# Mutating a minibinder against dihydroorotase

The target is dihydroorotase from Christiangramia, possibly just one domain: MKTILSLLFGFFISISAHAQEIPEVVVGETLEIGEAQQYGYAQIKLPPSNFILKQVGMLNFNDLKGTQVVVSKIKPSGNDEKTVILKRKDGKKFFGKFPFIKASYPKALVSGELNKV

The starting binder has this sequence: GTIDIDDVDDEYFYQYIFQYFYRDGGGNGGDTDLDDADDLAEFMRDFARFFSDFSQLIQRVTNTTKRRRLLEFYADMIADFAEFLADYLEILAD

Structure prediction before any mutation:
Amino acid sequence: MKTILSLLFGFFISISAHAQEIPEVVVGETLEIGEAQQYGYAQIKLPPSNFILKQVGMLNFNDLKGTQVVVSKIKPSGNDEKTVILKRKDGKKFFGKFPFIKASYPKALVSGELNKV
Amino acid sequence: GTIDIDDVDDEYFYQYIFQYFYRDGGGNGGDTDLDDADDLAEFMRDFARFFSDFSQLIQRVTNTTKRRRLLEFYADMIADFAEFLADYLEILAD
Repeated sequence: MKTILSLLFGFFISISAHAQEIPEVVVGETLEIGEAQQYGYAQIKLPPSNFILKQVGMLNFNDLKGTQVVVSKIKPSGNDEKTVILKRKDGKKFFGKFPFIKASYPKALVSGELNKV
Repeated sequence: GTIDIDDVDDEYFYQYIFQYFYRDGGGNGGDTDLDDADDLAEFMRDFARFFSDFSQLIQRVTNTTKRRRLLEFYADMIADFAEFLADYLEILAD
């Protein structure tokens, strides 16, 4: 086997393996809130719905970025998606009112709105 | 002189919601030093007050199309609250 072909094949398999596997999420895992999308968080959800927050132009929740959160519960959401229930790791409420938030997983990971630590 | 509730656009009502739930220093101080039962009671009280105040605000709207749109919006918020409350109760039951 030619050395160049072996390196290309190994490199290609490594890329494919990473691209195929969505990291698993488990209750008790610590995650970090990342950057919002262009018009705010799409995969992190607050009540009232994020649609309402988008309408007022207050979708830039930069205060959330860098917040460490703990997965408190995982619920199936259909179409291979999960809803993750997230509490702040420091035990405080989001915005002084919400003891938890929700996010779509793996969509929030793929979008960068949630990150593994 | 006074604010004509029929003349404001929907942004006024969206800002009302935002100020109520997401403004820094809102409600009851914001810390989680309360136990889970007191936290739930505080949450329920805040939302009950909001729904009462917001419905009273909508009741002042006389334009039929605008009132209907705001009532649909109000119903959406109730659905979001009910979903959040259901998740809250599931977490507490665990």

All structures and binding changes here are computed predictions, not laboratory measurements.

## The binder's first and third helices

Which direction does binding move with F21Y/F84W/E90W?

Downward, as predicted against the starting design, our first incumbent. In helix 1, Y21 keeps target F98 and adds P48. In helix 3, W84 covers the same target patch as F84: P47, F98, P99 and F100. W90 rests against target K73 and K75 but cannot form the glutamate's salt bridges, a plausible cost.

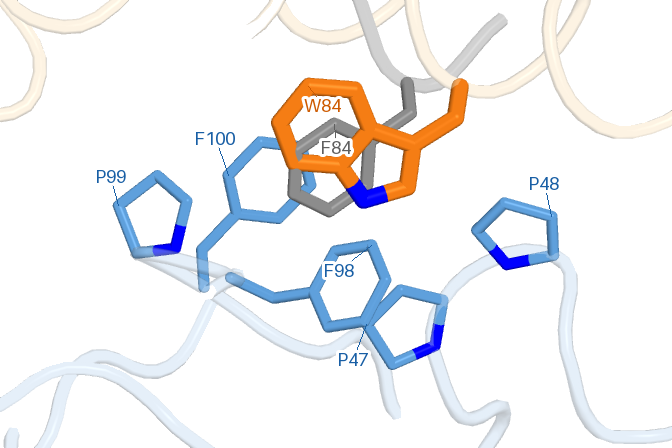
F84W beside target P47, P48, F98, P99 and F100, with the old side chain gray, the new one orange and the target's residues blue. Each close-up shows one of several predicted models, with close polar atoms joined by dashes; the text goes by what most predictions agree on, which may be fewer bonds.

Is it true that I17K/I91L would leave binding unaffected?

No, predicted binding drops. I17 in helix 1 lies against target P48 and I52, whereas K17 finds no lasting partner. L91 in helix 3 preserves the contacts with target I85 and F100, so the likelier problem is a charge replacing a hydrophobic contact.

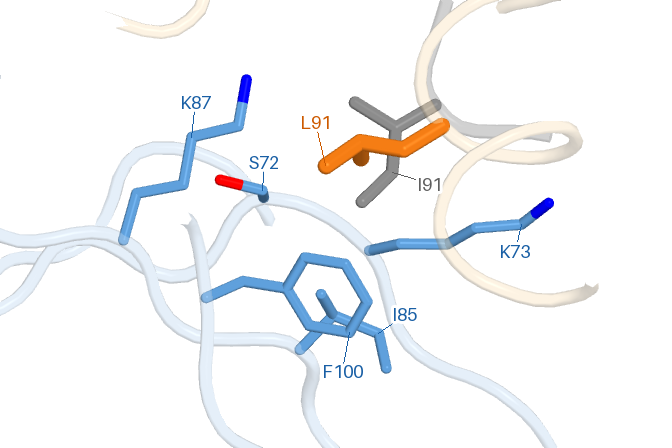
I91L with target S72, K73, I85, K87 and F100.

## The loop and the end of helix 3

Can I order G29D/E90D without worrying about losing binding?

Yes, binding is predicted to improve, and this mutant becomes the incumbent. Loop position 29 has no stable target contact before or after, while the shorter D90 keeps the salt bridge to target K75 and gives up K73. The binder shifts: its T32 backbone hydrogen-bonds to target K87, its L34 meets target F100, and its Y22 leaves target P47, P48 and L53. The loop's new seating may explain the gain better than either side chain does.

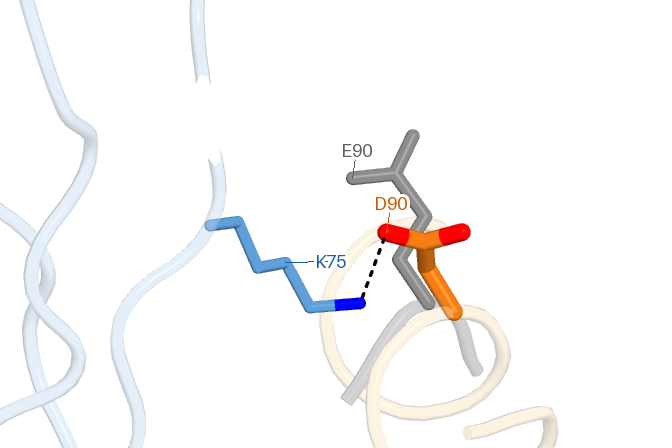
E90D near target K75, with the old binder laid onto the new pose.

Imagine the incumbent with only T32D/M77A/D90E changed. How would its affinity compare?

Predicted affinity is much lower. D32 loses the threonine's hold on target K87 and P99, and A77 in helix 3 gives up target I52 and only grazes F51. E90 recovers its salt bridge to target K73, but the binder moves and its L34 leaves target K87 and P99. The recovered charge pair apparently cannot compensate.

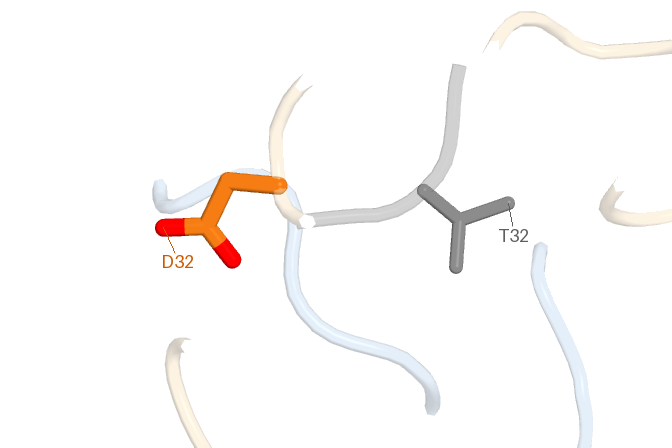
T32D, with the old binder laid onto the new pose and no target residue close enough to draw.

Is D31T/Y88F an upgrade over the incumbent?

No, it is a large predicted downgrade. Neutral T31 cannot keep the loop's salt bridge to target K87, and binder T32 and L34 lose that lysine too. F88 in helix 3 still lies on target P99 and F100, so the visible damage is in the loop, though the missing hydroxyl could also matter.

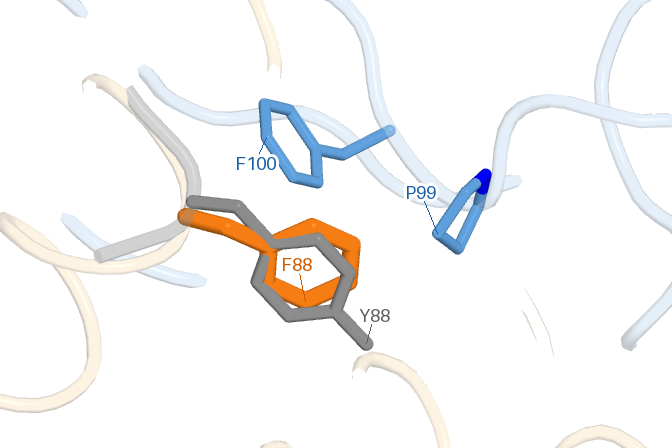
Y88F against target P99 and F100.

Which way does binding go with D29G/G30D/T32S?

Sharply downward in the prediction. Position 29 stays out of contact, D30 loses the glycine's faint touch on target G91 and K93, and S32 holds neither target K87 nor P99. The pose shifts. Serine lacks threonine's methyl group and aspartate bends less freely than glycine, so either could unsettle the loop.

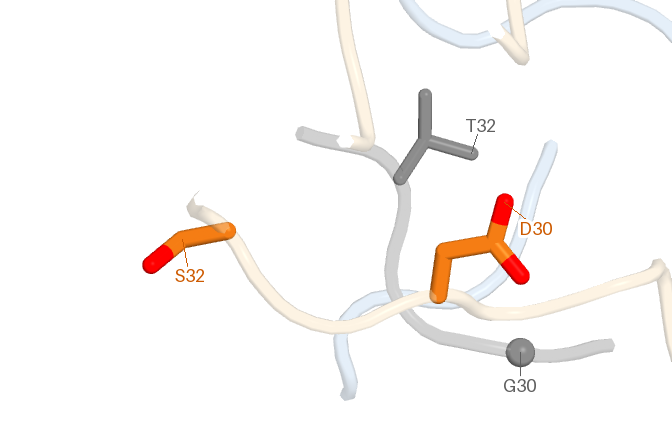
T32S and G30D, with the old binder laid onto the new pose and no target residue within drawing range.

## The loop and its flanking helices

Would binding be unaffected by F21Y/G27P/D46N?

No, it is predicted to fall steeply. In the incumbent, F21 sits on target K97 and F98, G27 has no stable contact, and D46 in helix 2 just brushes target K97. The mutant cannot be placed reliably, so contacts offer no explanation. Proline might restrict a loop that needs to bend.

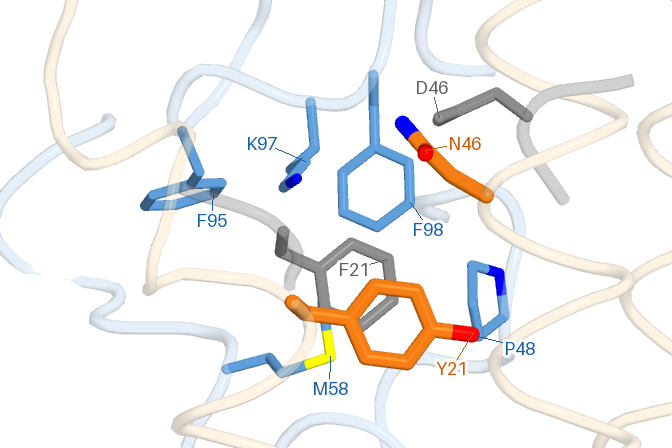
F21Y and D46N with target P48, M58, F95, K97 and F98.

Is D36E/D39L safe to order without losing binding?

No, a large loss is expected. Neither aspartate has a stable target contact, whereas loop residue E36 pairs with target K87 and L39 in helix 2 meets target K93 and P99. However, the binder shifts and its T32 loses target K87 and P99. The newcomers may be displacing a better arrangement.

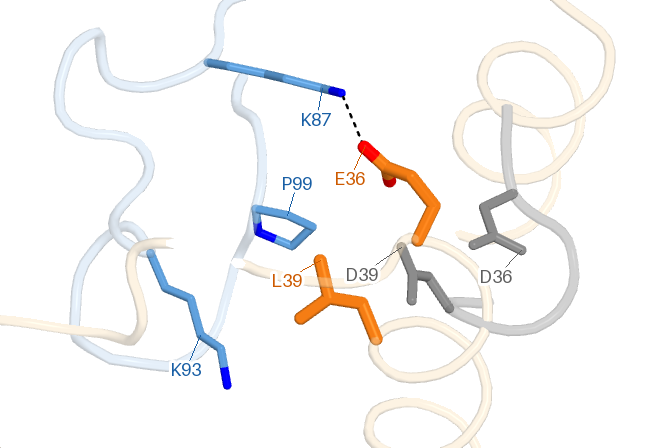
D39L and D36E with target K87, K93 and P99.

Suppose a mutant differs from the incumbent only by F18I/E83M/D94E. How does its affinity compare?

It is computed to be far lower. Position 18 in helix 1 moves from target M58 to V56. M83 in helix 3 loses the salt bridge to target K45, and terminal E94 switches from target K75 to K73. The pose shifts and binder T32 loses its hydrogen bond. Removing an acid opposite a lysine is one plausible cause.

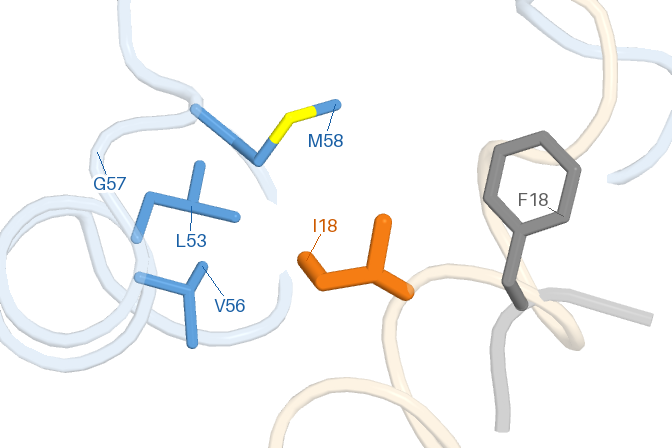
F18I among target L53, V56, G57 and M58.

Does D76A/Y88F count as an upgrade?

No, it is a major downgrade in the prediction. Position 76 in helix 3 has no steady partner either way, and F88 retains target P99 and F100. Yet binder T32 and L34 again let go of target K87. Both Y88F mutants share this loss, suggesting that the tyrosine hydroxyl supports the loop, although neither tests it alone.

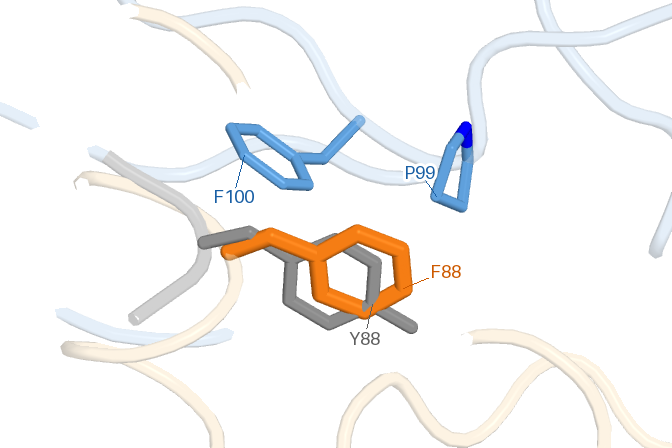
Y88F next to target P99 and F100.

In which direction does Y14A/L34F take binding?

Far downward, by prediction. In helix 1, A14 keeps target V56 but trades Q55 for M58. In the loop, L34 fits against target K87, P99 and F100; F34 keeps only P99, adding K93 and a backbone hydrogen bond to target G91. The binder shifts, perhaps because the ring is too bulky for the leucine's place.

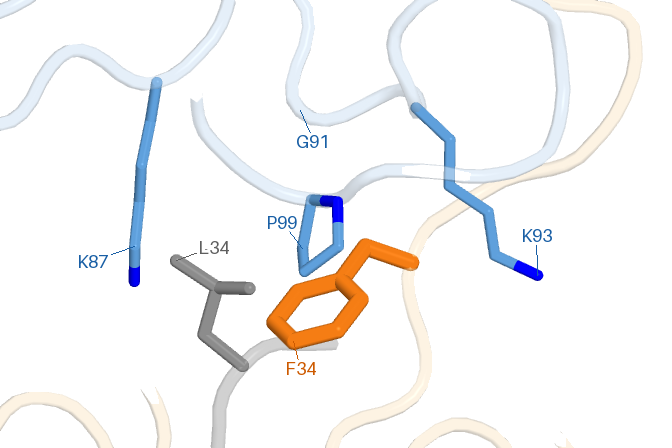
L34F with target K87, G91, K93 and P99, the old binder laid onto the new pose.

Is it true that N28G/D87V/I91V makes no difference to binding?

No, predicted binding drops greatly, and no dependable pose emerges. In the incumbent, loop residue N28 touches target K93, D87 lies on target F100 and pairs with K102, and I91 covers target K73, I85 and F100. The valines remove a charge and shorten a hydrophobic side chain, but their separate effects are unknown.

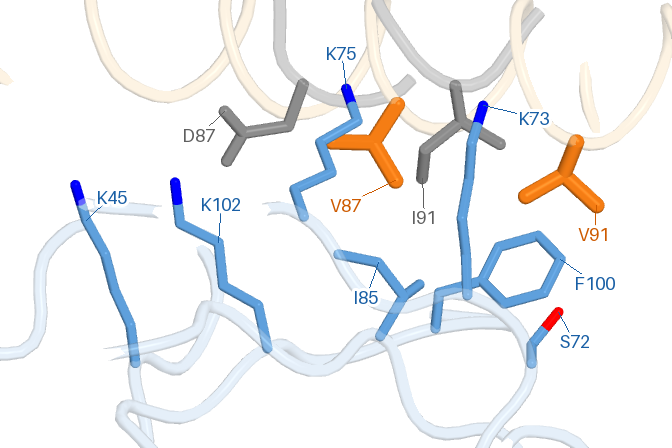
D87V and I91V with target K45, S72, K73, K75, I85, F100 and K102.

Can I order D29Y/L34M/D46S and expect to keep binding?

No, the prediction is a steep decline. Y29 only skims target K92 and K93, and S46 stays marginal at target K97. M34 loses all the leucine's steady contacts, and binder T32 detaches as the pose moves. Together with L34F, this suggests that position 34 needs leucine's shape as well as its hydrophobicity.

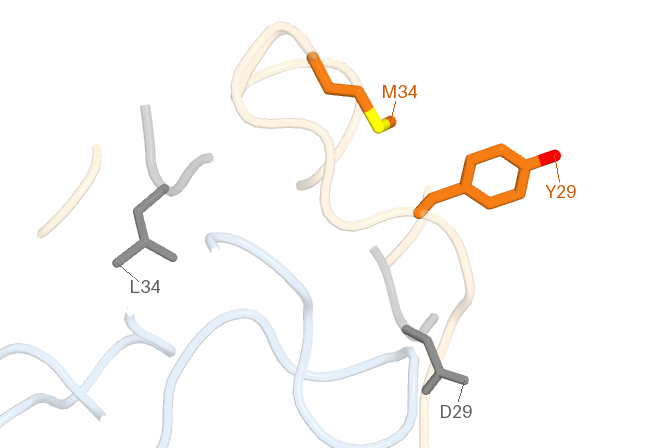
L34M and D29Y, with the old binder laid onto the new pose and no target residue near enough to show.

## The hydrophobic faces of helices 1 and 2

Picture the incumbent carrying F21W/F43M/F47H. How would its affinity compare?

Predicted affinity is lower. W21 gains a backbone hydrogen bond to target K97 but leaves F98. In helix 2, M43 only grazes target F98 and P99, where phenylalanine sat firmly, and the more polar H47 keeps target F98 but loses K97. Thinner hydrophobic cover here probably outweighs the new bond.

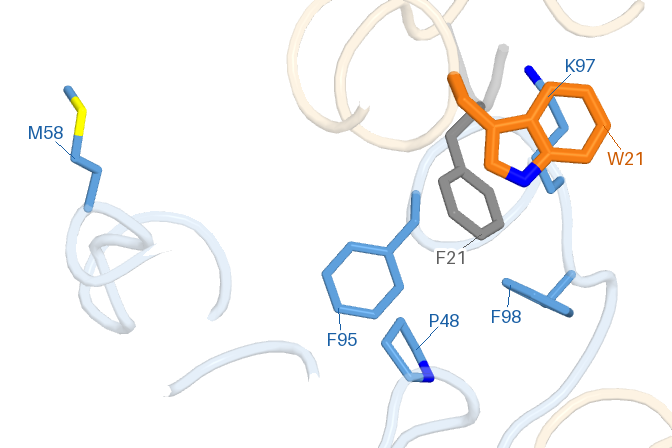
F21W with target P48, M58, F95, K97 and F98.

Is F21Y/F43L/D90N an upgrade for binding?

No, it is a predicted downgrade. Y21 leaves target F98 and hardly reaches K97, L43 exchanges target P99 for K97, and neutral N90 loses the salt bridge to target K75. Binder D39 and E42 gain salt bridges to target K93, apparently too little in return.

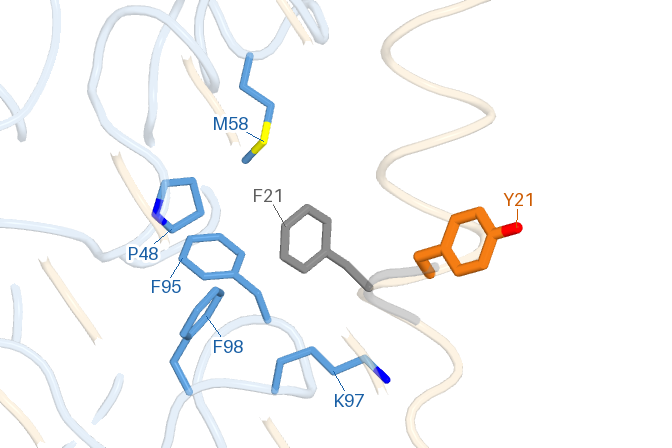
F21Y near target P48, M58, F95, K97 and F98.

Where does binding head with F18Q/D46G?

Steeply down, as modelled. Polar Q18 scarcely touches target M58, on which the phenylalanine rested, and G46 loses even the slight contact with target K97. Binder F47 also leaves that lysine. Glutamine suits a hydrophobic patch poorly and glycine tends to weaken helices, so both may contribute.

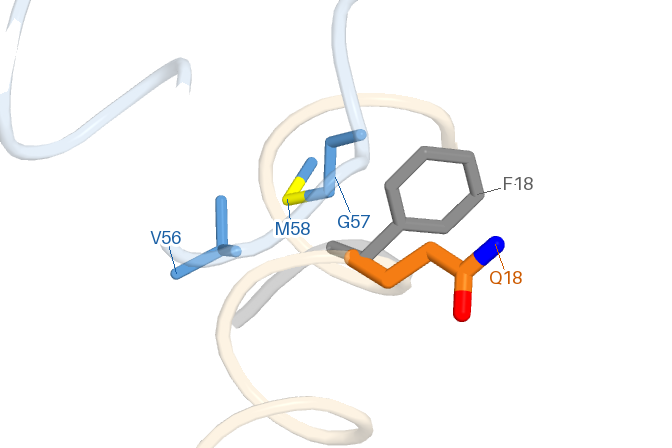
F18Q beside target V56, G57 and M58.

Would F18L/G27A/D46F leave binding as it is?

No, predicted binding rises, and this mutant becomes the incumbent. L18 settles on target V56 in place of M58. F46 lies against target K97, which the aspartate only brushed, plausibly using the lysine's hydrocarbon stem. A27 makes no stable contact, but nearby binder G30 gains a backbone hydrogen bond to target K93. No mutation can take sole credit.

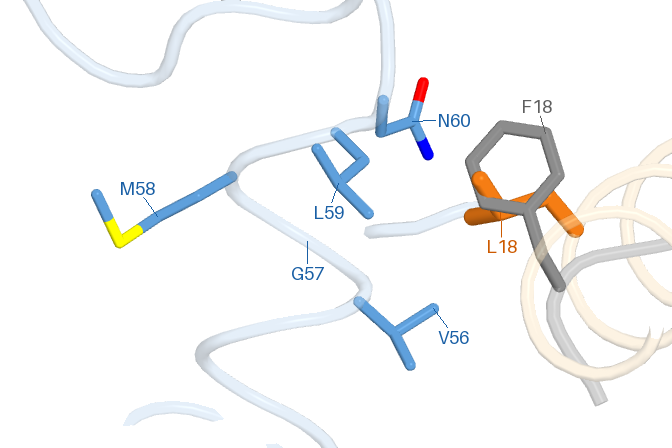
F18L with target V56, G57, M58, L59 and N60.

Could I order L18Y/F46D/M77N without risking binding?

No, a large drop is predicted, and the mutant has no trustworthy pose. It replaces the residues resting on target V56 and K97 with more polar ones. M77 has no steady target contact in this incumbent, though asparagine could weaken helix 3. These explanations remain guesses.

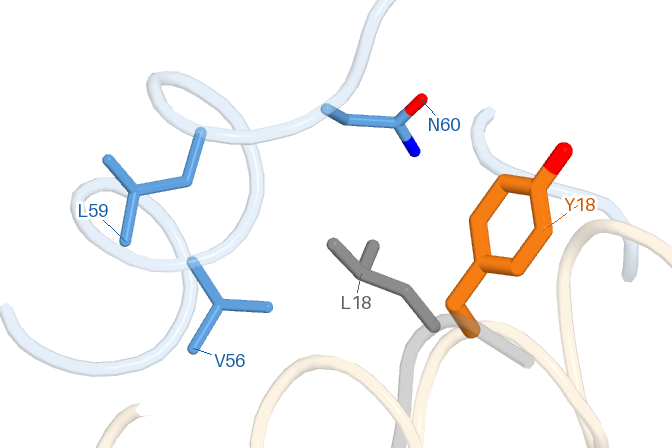
L18Y with target V56, L59 and N60, the mutant laid onto the earlier design's pose.

## What the target wants

The best design carries F18L/G27A/G29D/D46F/E90D. It has a confidently modelled interface and is predicted to bind far better than the start: GTIDIDDVDDEYFYQYILQYFYRDGGANDGDTDLDDADDLAEFMRFFARFFSDFSQLIQRVTNTTKRRRLLEFYADMIADFAEFLADYLDILAD

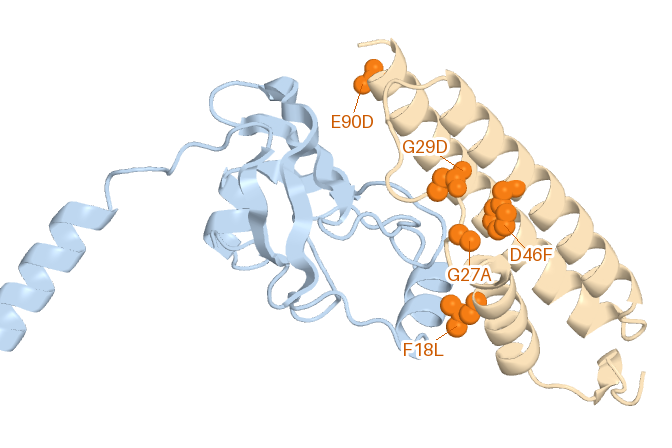
The final complex, with the target pale blue, the binder pale orange and side chains that differ from the start as orange spheres.

The predictions favor aromatic cover over the target's K97–F100 loop, supplied by binder F21, F43, F46, F47, F84 and Y88. Hydrophobic side chains extend it: binder Y14 and L18 on target V56, F73 on target I52, and I91 on target I85 and F100.

They also favor a loop seated against target K87, with an acid at binder position 31, threonine at 32 and leucine at 34. Around the rim, acids meet lysines: binder D35 with target K73, E83 with K45, D87 with K45 and K102, and D90 and D94 with K75.

Since mutations come in groups, the warnings are inferences. The predictions argue against polar replacements on the hydrophobic face, removing paired acids or the Y88 hydroxyl, and adding contacts at the expense of the loop's grip.